Interviewer: A tryptophan sits among the strands of our target, proteasome assembly chaperone 4 from Malassezia, facing a 63-residue minibinder.

Target: MHSRAFVVRVPHAACPVMGVQVVVMQDTLLVWCGAVPSDIEDEAHDGAYAGALSRDWSVAMHVPSSTTMTTSLYRAAYHDDVSRRMSERLATKLGLRQLYLSLDLPDVLVPRGAAALAPEDARALQALERGLREGLQRASEASS

Starting binder: SKSARELVKEVYEAVKNGEMSAEDGIEESLKILIQKSKEGEDEEEFREGLYYFAAIIIYANNQ

Computed backbone of the complex, before any changes:
Amino acid sequence: MHSRAFVVRVPHAACPVMGVQVVVMQDTLLVWCGAVPSDIEDEAHDGAYAGALSRDWSVAMHVPSSTTMTTSLYRAAYHDDVSRRMSERLATKLGLRQLYLSLDLPDVLVPRGAAALAPEDARALQALERGLREGLQRASEASS
Amino acid sequence: SKSARELVKEVYEAVKNGEMSAEDGIEESLKILIQKSKEGEDEEEFREGLYYFAAIIIYANNQ
């Protein structure tokens, strides 16, 4: 078991730098993600709390069958499934048995009900997920 | 010193007993888990603490 911290820089004018902290366990990740100061150095993000720690939580579980099942543990500030759907995709792509994800999204990236995000905001959310996936992959491999 | 399981279980019980709000319980449990992850906690004891953390969130959502 070990901890890692990294940042994701999303190419969107209204999106802050996103700090990510992860506890790496066998086949399980505990992850929390939130805004950090825009002038933070990547190496200086040392595990301080990023964003609101209690606002949104989800758990994705990968069943050994051909399907992935997700159970959402909510305390959610948002009225949609963004973190639940993201944790499903991340757990599947990373081959995790479980992923615990807190995702404190900046308001610009929060979908509102059934309304689609504007294209630039949707691309930013996708970039955040991609950066998160790549960073979590590196964190999981770094202990080997 | 107490394990992550023991400490987060105490937070869970305090929340259920009305001695602590669910929001404060989530915050305190996360702080415990973060600190224990830096201390080289036994992974199974940490995972058990994580299960109690999940139980606090479920309780908070059900009121």

How should I read your answers?

Designer: Every structure and binding effect here is a model prediction, not an experimental finding. That tryptophan is the target's Trp57, and the binder meets the site with its second and third helices. Each candidate is compared with the working design, the best so far.

Interviewer: Is Glu28Lys tolerated without loss of affinity?

Designer: Yes, predicted affinity is about unchanged. Neither side chain at this second-helix position makes steady contact with the target, which probably explains why reversing the charge matters little. Glu28 stays.

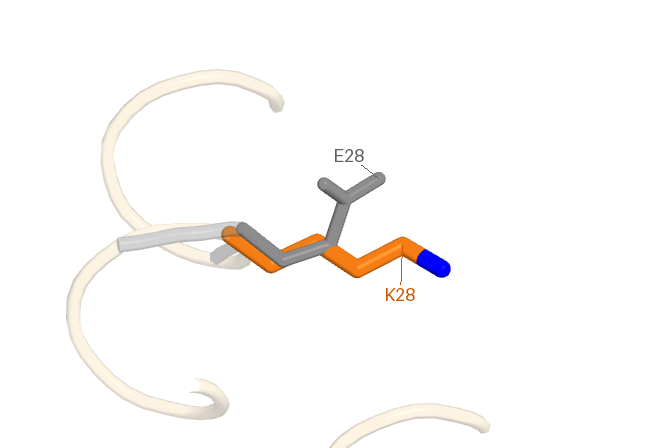
Glu28Lys, with no target residue near enough to draw; close-ups show old side chains in gray, new ones in orange and target residues in blue. The close-ups each come from a single predicted structure, whose polar contacts are dashed; a bond that most other predictions lack is treated as absent in the text.

Interviewer: Do Leu30Glu and Ile34Val together improve affinity?

Designer: No, predicted affinity drops, so neither is kept. Like the leucine, Glu30 lies against the target's Leu53 and Trp57, and it adds a hydrogen bond to the latter. Position 34 still touches the target's Trp32. Burying a charge among greasy residues may cost more than that bond repays, though the swaps aren't separated.

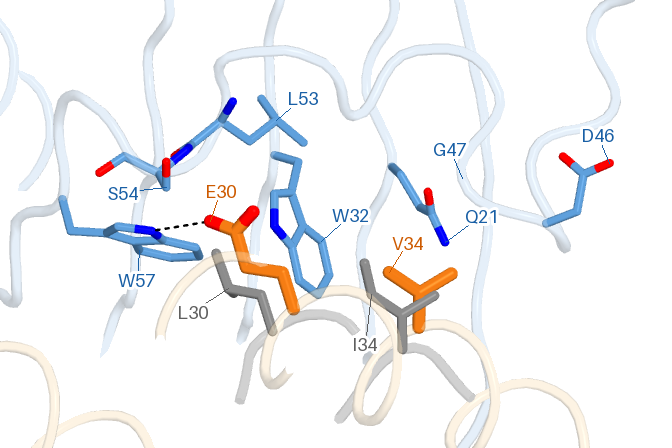
Leu30Glu and Ile34Val, with target residues including Trp32, Leu53 and Trp57.

Interviewer: Is Leu30Trp with Ser37Val worth synthesizing for tighter binding?

Designer: Likely yes: predicted binding improves, and this becomes the working design. Trp30 keeps the leucine's partners and also reaches the target's Gln21, Leu30 and Trp32, while the binder's Ile34 leaves Trp32. Ser37 touched only the target's Val23; valine adds Met1, His2 and Ser3. Both plausibly bury more surface, so neither gets sole credit.

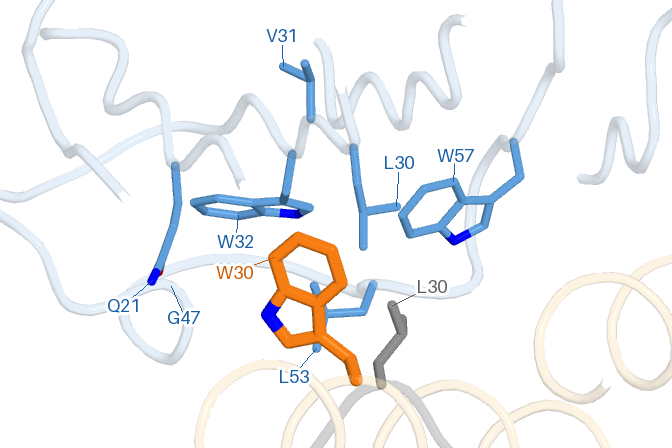
Leu30Trp, with target residues including Gln21, Leu30, Trp32, Leu53 and Trp57.

Interviewer: Does Glu27Tyr with Glu43Phe make a stronger binder or a weaker one?

Designer: A far weaker one, by prediction, so both are dropped. Tyr27 adds the target's Ala50 to an existing contact with Leu53. On the third helix, Phe43 keeps the target's Met25 but loses Gln26, including the glutamate's hydrogen bond to its backbone. The binder's Glu23 and Ile26 also leave the target's Ser54. Either swap could be responsible.

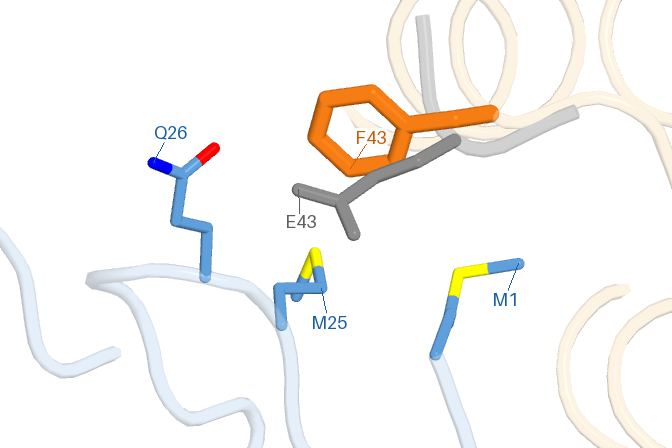
Glu43Phe, with the target's Met1, Met25 and Gln26.

Interviewer: Ala54Val: keep or toss?

Designer: Keep; modelled binding improves. This third-helix alanine only grazed the target's Leu73 and Tyr100, whereas valine rests against Tyr100, probably filling a small hydrophobic gap. The binder's Trp30 also gains a hydrogen bond to the target's Gln21.

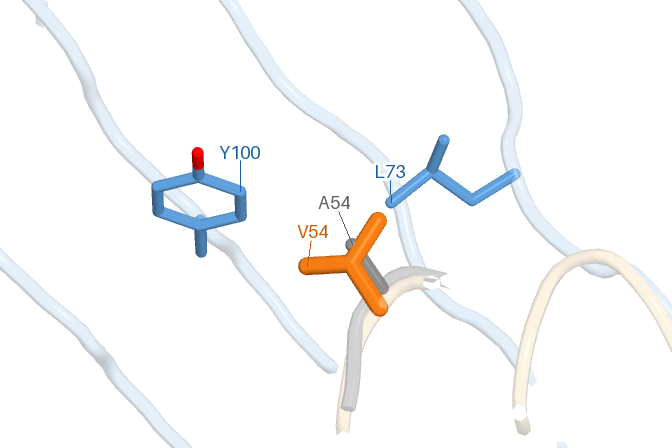
Ala54Val, with the target's Leu73 and Tyr100.

Interviewer: Is Val37Tyr tolerated?

Designer: No, predicted affinity falls sharply. Tyrosine keeps the valine's partners, the target's Met1, His2, Ser3 and Val23, and adds hydrogen bonds to the backbone of His2 and Val24. Those contacts don't explain the loss, though the ring may be too bulky here. Val37 stays.

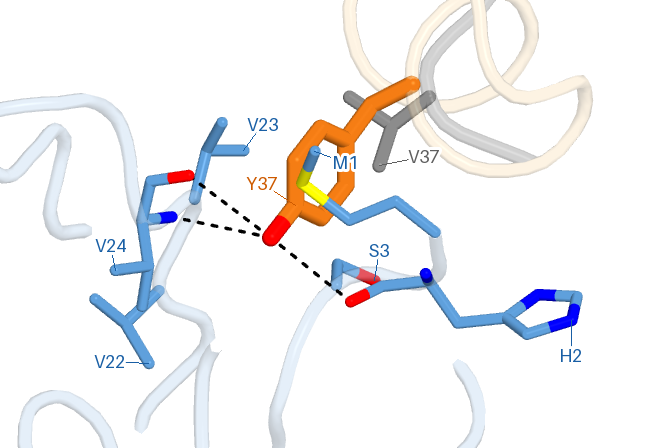
Val37Tyr, with target residues including Met1, His2, Ser3, Val23 and Val24.

Interviewer: Does Ile57Trp improve affinity?

Designer: No, computed affinity drops a long way. Both side chains at this third-helix position meet the target's Trp57, Leu73 and Tyr74. Elsewhere, the binder's Asn61 loses the target's Leu73 and Glu43 loses its packing with Gln26, although Glu27 gains a hydrogen bond to Leu53's backbone. The large indole may shift how the binder sits, and it isn't kept.

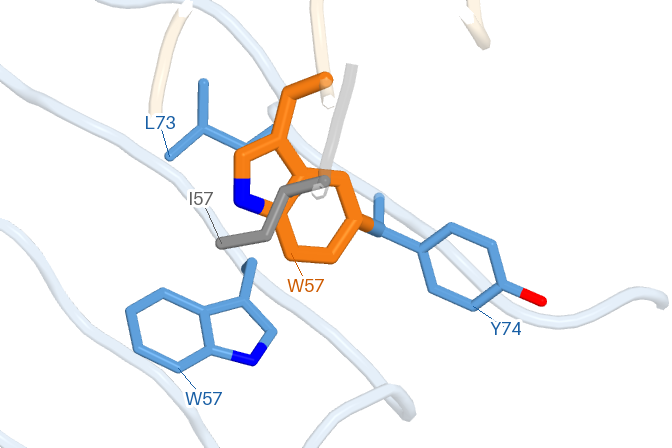
Ile57Trp, with the target's Trp57, Leu73 and Tyr74.

Interviewer: Is Arg47Tyr with Tyr51Asp worth making?

Designer: Probably not; predicted binding looks unchanged. Tyr47 touches the target's Met25 as arginine did, trading a hydrogen bond to Thr28 for one to Gln98. The binder's Tyr51 only brushed the target's Tyr100, and aspartate has no steady partner. It looks like an even exchange, and the working design stands.

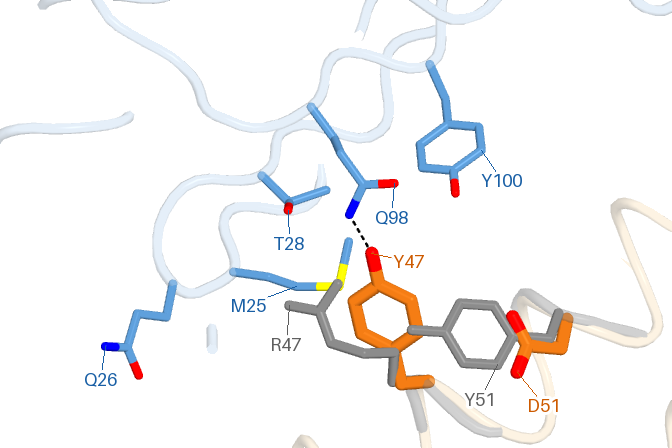
Arg47Tyr and Tyr51Asp, with the target's Met25, Gln26, Thr28, Gln98 and Tyr100.

Interviewer: Is the Ile58Phe candidate stronger or weaker?

Designer: Neither; it is predicted to bind equivalently. Isoleucine leans on the target's Leu73 and phenylalanine hardly reaches it, suggesting that this contact contributes little. Ile58 stays.

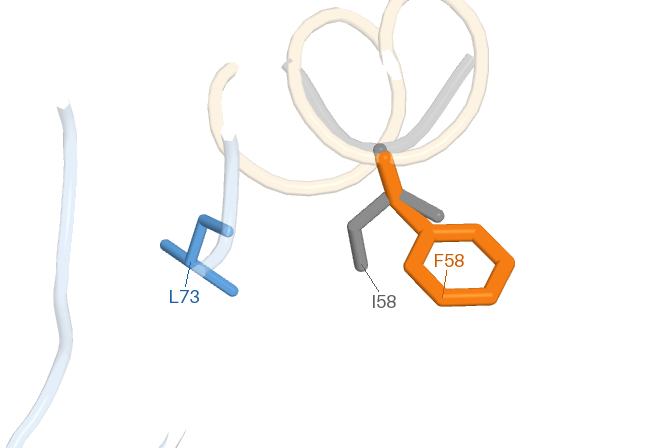
Ile58Phe, with the target's Leu73.

Interviewer: Keep or toss Glu43Tyr?

Designer: Either, as modelled binding is unaffected; Glu43 stays. Tyrosine still meets the target's Met1, Met25 and Gln26, but lacks the hydrogen bond to Gln26's backbone. So that bond seems dispensable, and its loss alone is unlikely to explain the earlier Phe43 candidate.

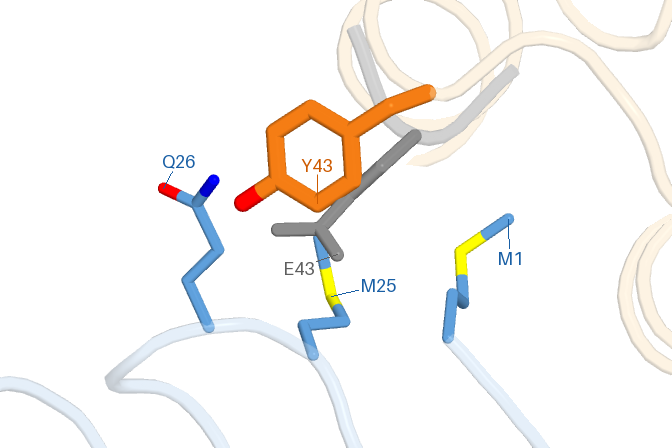
Glu43Tyr, with the target's Met1, Met25 and Gln26.

Interviewer: Can the binder take Phe46Glu without losing affinity?

Designer: No, the predicted loss is large. From the third helix, phenylalanine covers the target's Met1, Val23 and Met25; glutamate keeps only Met1. The binder's Val37 and Glu43 lose contacts too, and a new salt bridge from its Lys38 to the target's Asp46 doesn't compensate. This greasy patch appears to need a nonpolar cover, so Phe46 stays.

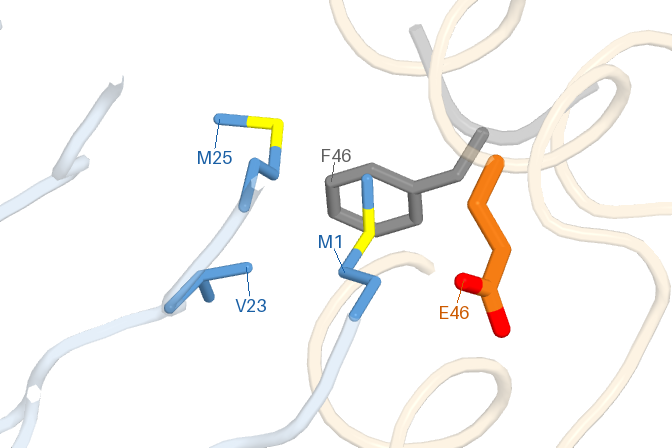
Phe46Glu, with the target's Met1, Val23 and Met25.

Interviewer: Does Leu50Tyr raise affinity?

Designer: No, predicted affinity drops, and leucine stays. Both side chains touch the target's Met25, Leu30 and Tyr100, but with tyrosine the binder's Arg47 loses the target's Met25 and Thr28, and Glu43 loses its packing with Gln26. The rigid ring may displace its neighbours on the helix.

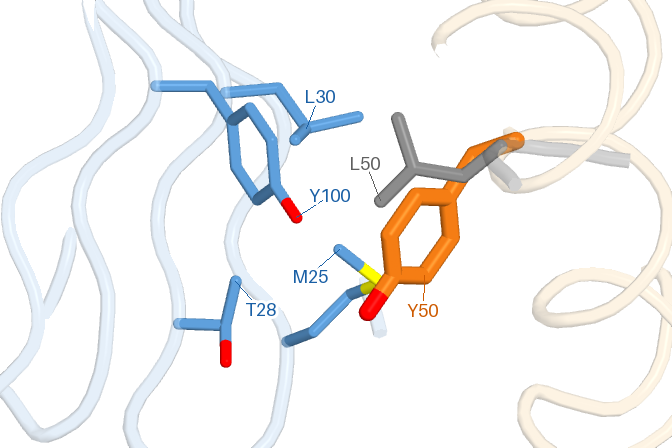
Leu50Tyr, with the target's Met25, Thr28, Leu30 and Tyr100.

Interviewer: Is Val37Arg with Val54Ile worth synthesizing?

Designer: No, it is expected to bind far worse, and both valines stay. Arg37 keeps the target's His2, Ser3 and Val23 but loses Met1, while Ile54 meets Tyr100 as valine did. Given the tyrosine result, I suspect bulk at 37, although Ile54 may share the blame.

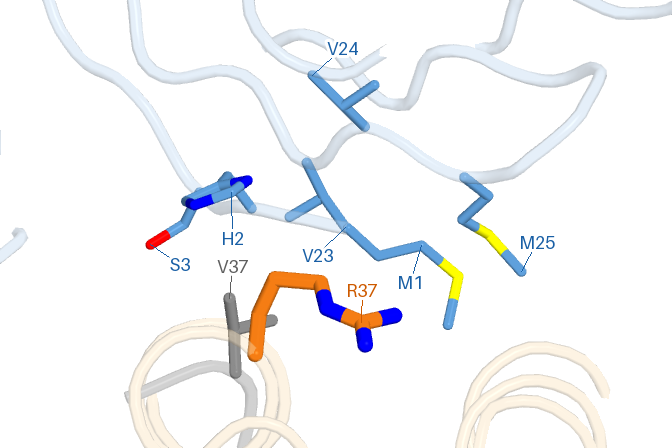
Val37Arg, with target residues including Met1, His2, Ser3 and Val23.

Interviewer: Stronger or weaker with Ile34Val and Leu50Arg?

Designer: Neither; computed binding is equivalent, so nothing carries forward. Ile34 rested on the target's Gln21, while valine only skims Gln21 and Val23. Arg50 retains the target's Met25, Leu30 and Tyr100, perhaps because its flexible stem can stand in for leucine. The binder's Arg47 again loses its bond to the target's Thr28, so that loss alone doesn't account for the Tyr50 result.

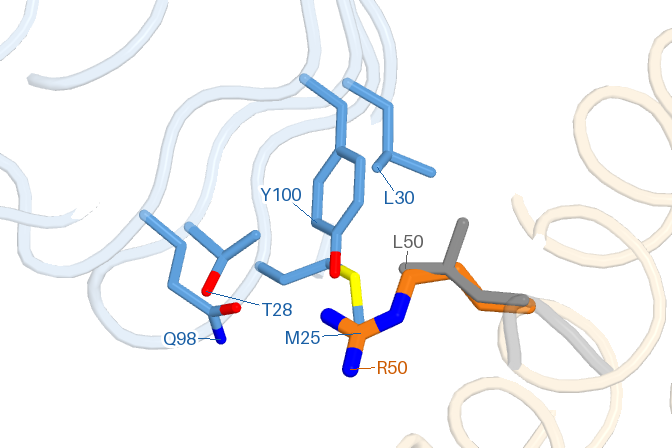
Leu50Arg, with the target's Met25, Thr28, Leu30, Gln98 and Tyr100.

Interviewer: Phe53Ala: keep or toss?

Designer: Toss; predicted binding worsens greatly. The third-helix phenylalanine lies against the target's Trp57, which alanine cannot reach. Other contacts rearrange, with the binder's Trp30 losing its hydrogen bond to the target's Gln21 and Leu50 leaving Met25. Removing the ring probably leaves a hollow in the middle of the interface.

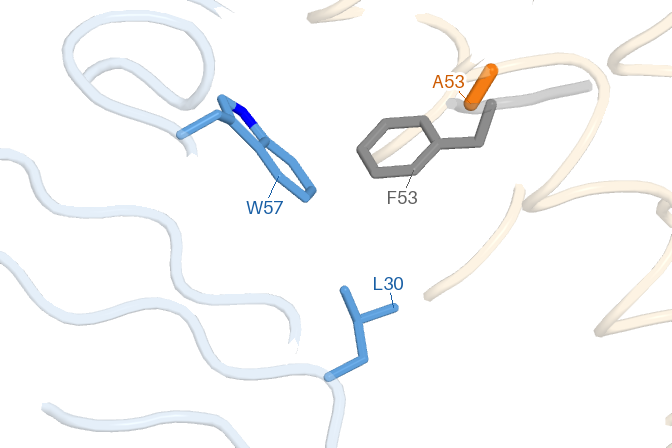
Phe53Ala, with the target's Leu30 and Trp57.

Interviewer: Is Ile57Leu tolerated?

Designer: Yes, and predicted affinity even improves, making this the working design. Leucine touches the same target residues, Trp57, Leu73 and Tyr74. The binder's Phe46 now reaches the target's Leu30, and Asn61 gains a hydrogen bond to Arg75's backbone. Leucine branches farther from the backbone than isoleucine, which may seat the helix better without tryptophan's bulk.

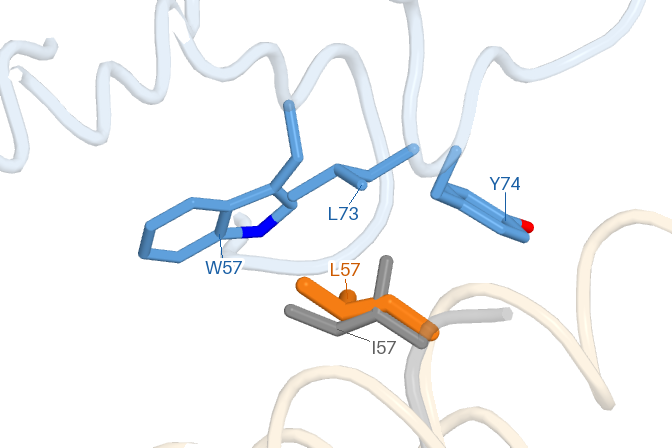
Ile57Leu, with the target's Trp57, Leu73 and Tyr74.

Interviewer: Do Glu27Ile and Ile34Trp improve affinity?

Designer: No, predicted affinity holds steady, and neither is adopted. Position 27 still touches the target's Leu53. Trp34 extends beyond Gln21 to the target's Ser3, Val22, Val23 and Gly47 and hydrogen-bonds to Asp46. However, the binder's Trp30 stops packing against Gln21, so gains and losses may cancel.

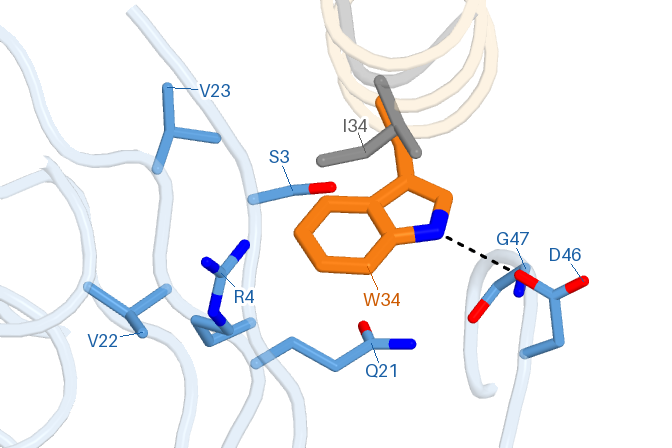
Ile34Trp, with target residues including Ser3, Gln21, Val23 and Asp46.

Interviewer: Is Ala60Leu worth making?

Designer: Probably not; modelled binding looks unchanged. Alanine, near the binder's C-terminus, already touches the target's Tyr74, and leucine finds no further partner. Ala60 stays.

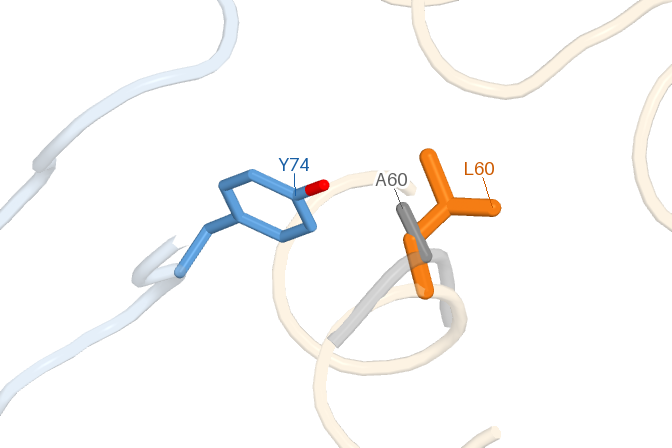
Ala60Leu, with the target's Tyr74.

Interviewer: Which design comes out best overall?

Designer: The one carrying Leu30Trp, Ser37Val, Ala54Val and Ile57Leu. It is predicted to bind far better than the start, with a confidently modelled interface.

Final binder: SKSARELVKEVYEAVKNGEMSAEDGIEESWKILIQKVKEGEDEEEFREGLYYFVAILIYANNQ

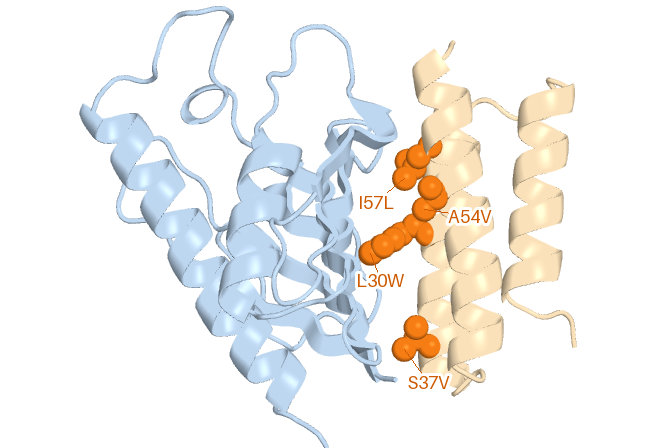
The final complex, target in pale blue and binder in pale orange, with side chains that differ from the start as orange spheres.

Interviewer: What does this target want from a binder?

Designer: The predictions favor well-fitted hydrophobic side chains across its strands. The clearest anchors are the binder's Phe46, over the target's Met1, Val23 and Met25, and its Phe53, against the target's Trp57. They also favor valine at binder position 54 beside the target's Tyr100, leucine at 57 by Trp57, Leu73 and Tyr74, and, as a pair, tryptophan at 30 near Trp32 and Trp57 with a compact valine at 37 near Val23. Position 50 suits leucine and may accept a flexible arginine, while 28, 58 and 60 seem indifferent to the swaps tried.

They disfavor large rings at 37, 50 and 57, glutamate at 46 and probably at 30, and stripping the ring from 53. Extra hydrogen bonds don't appear to rescue a side chain that fits poorly.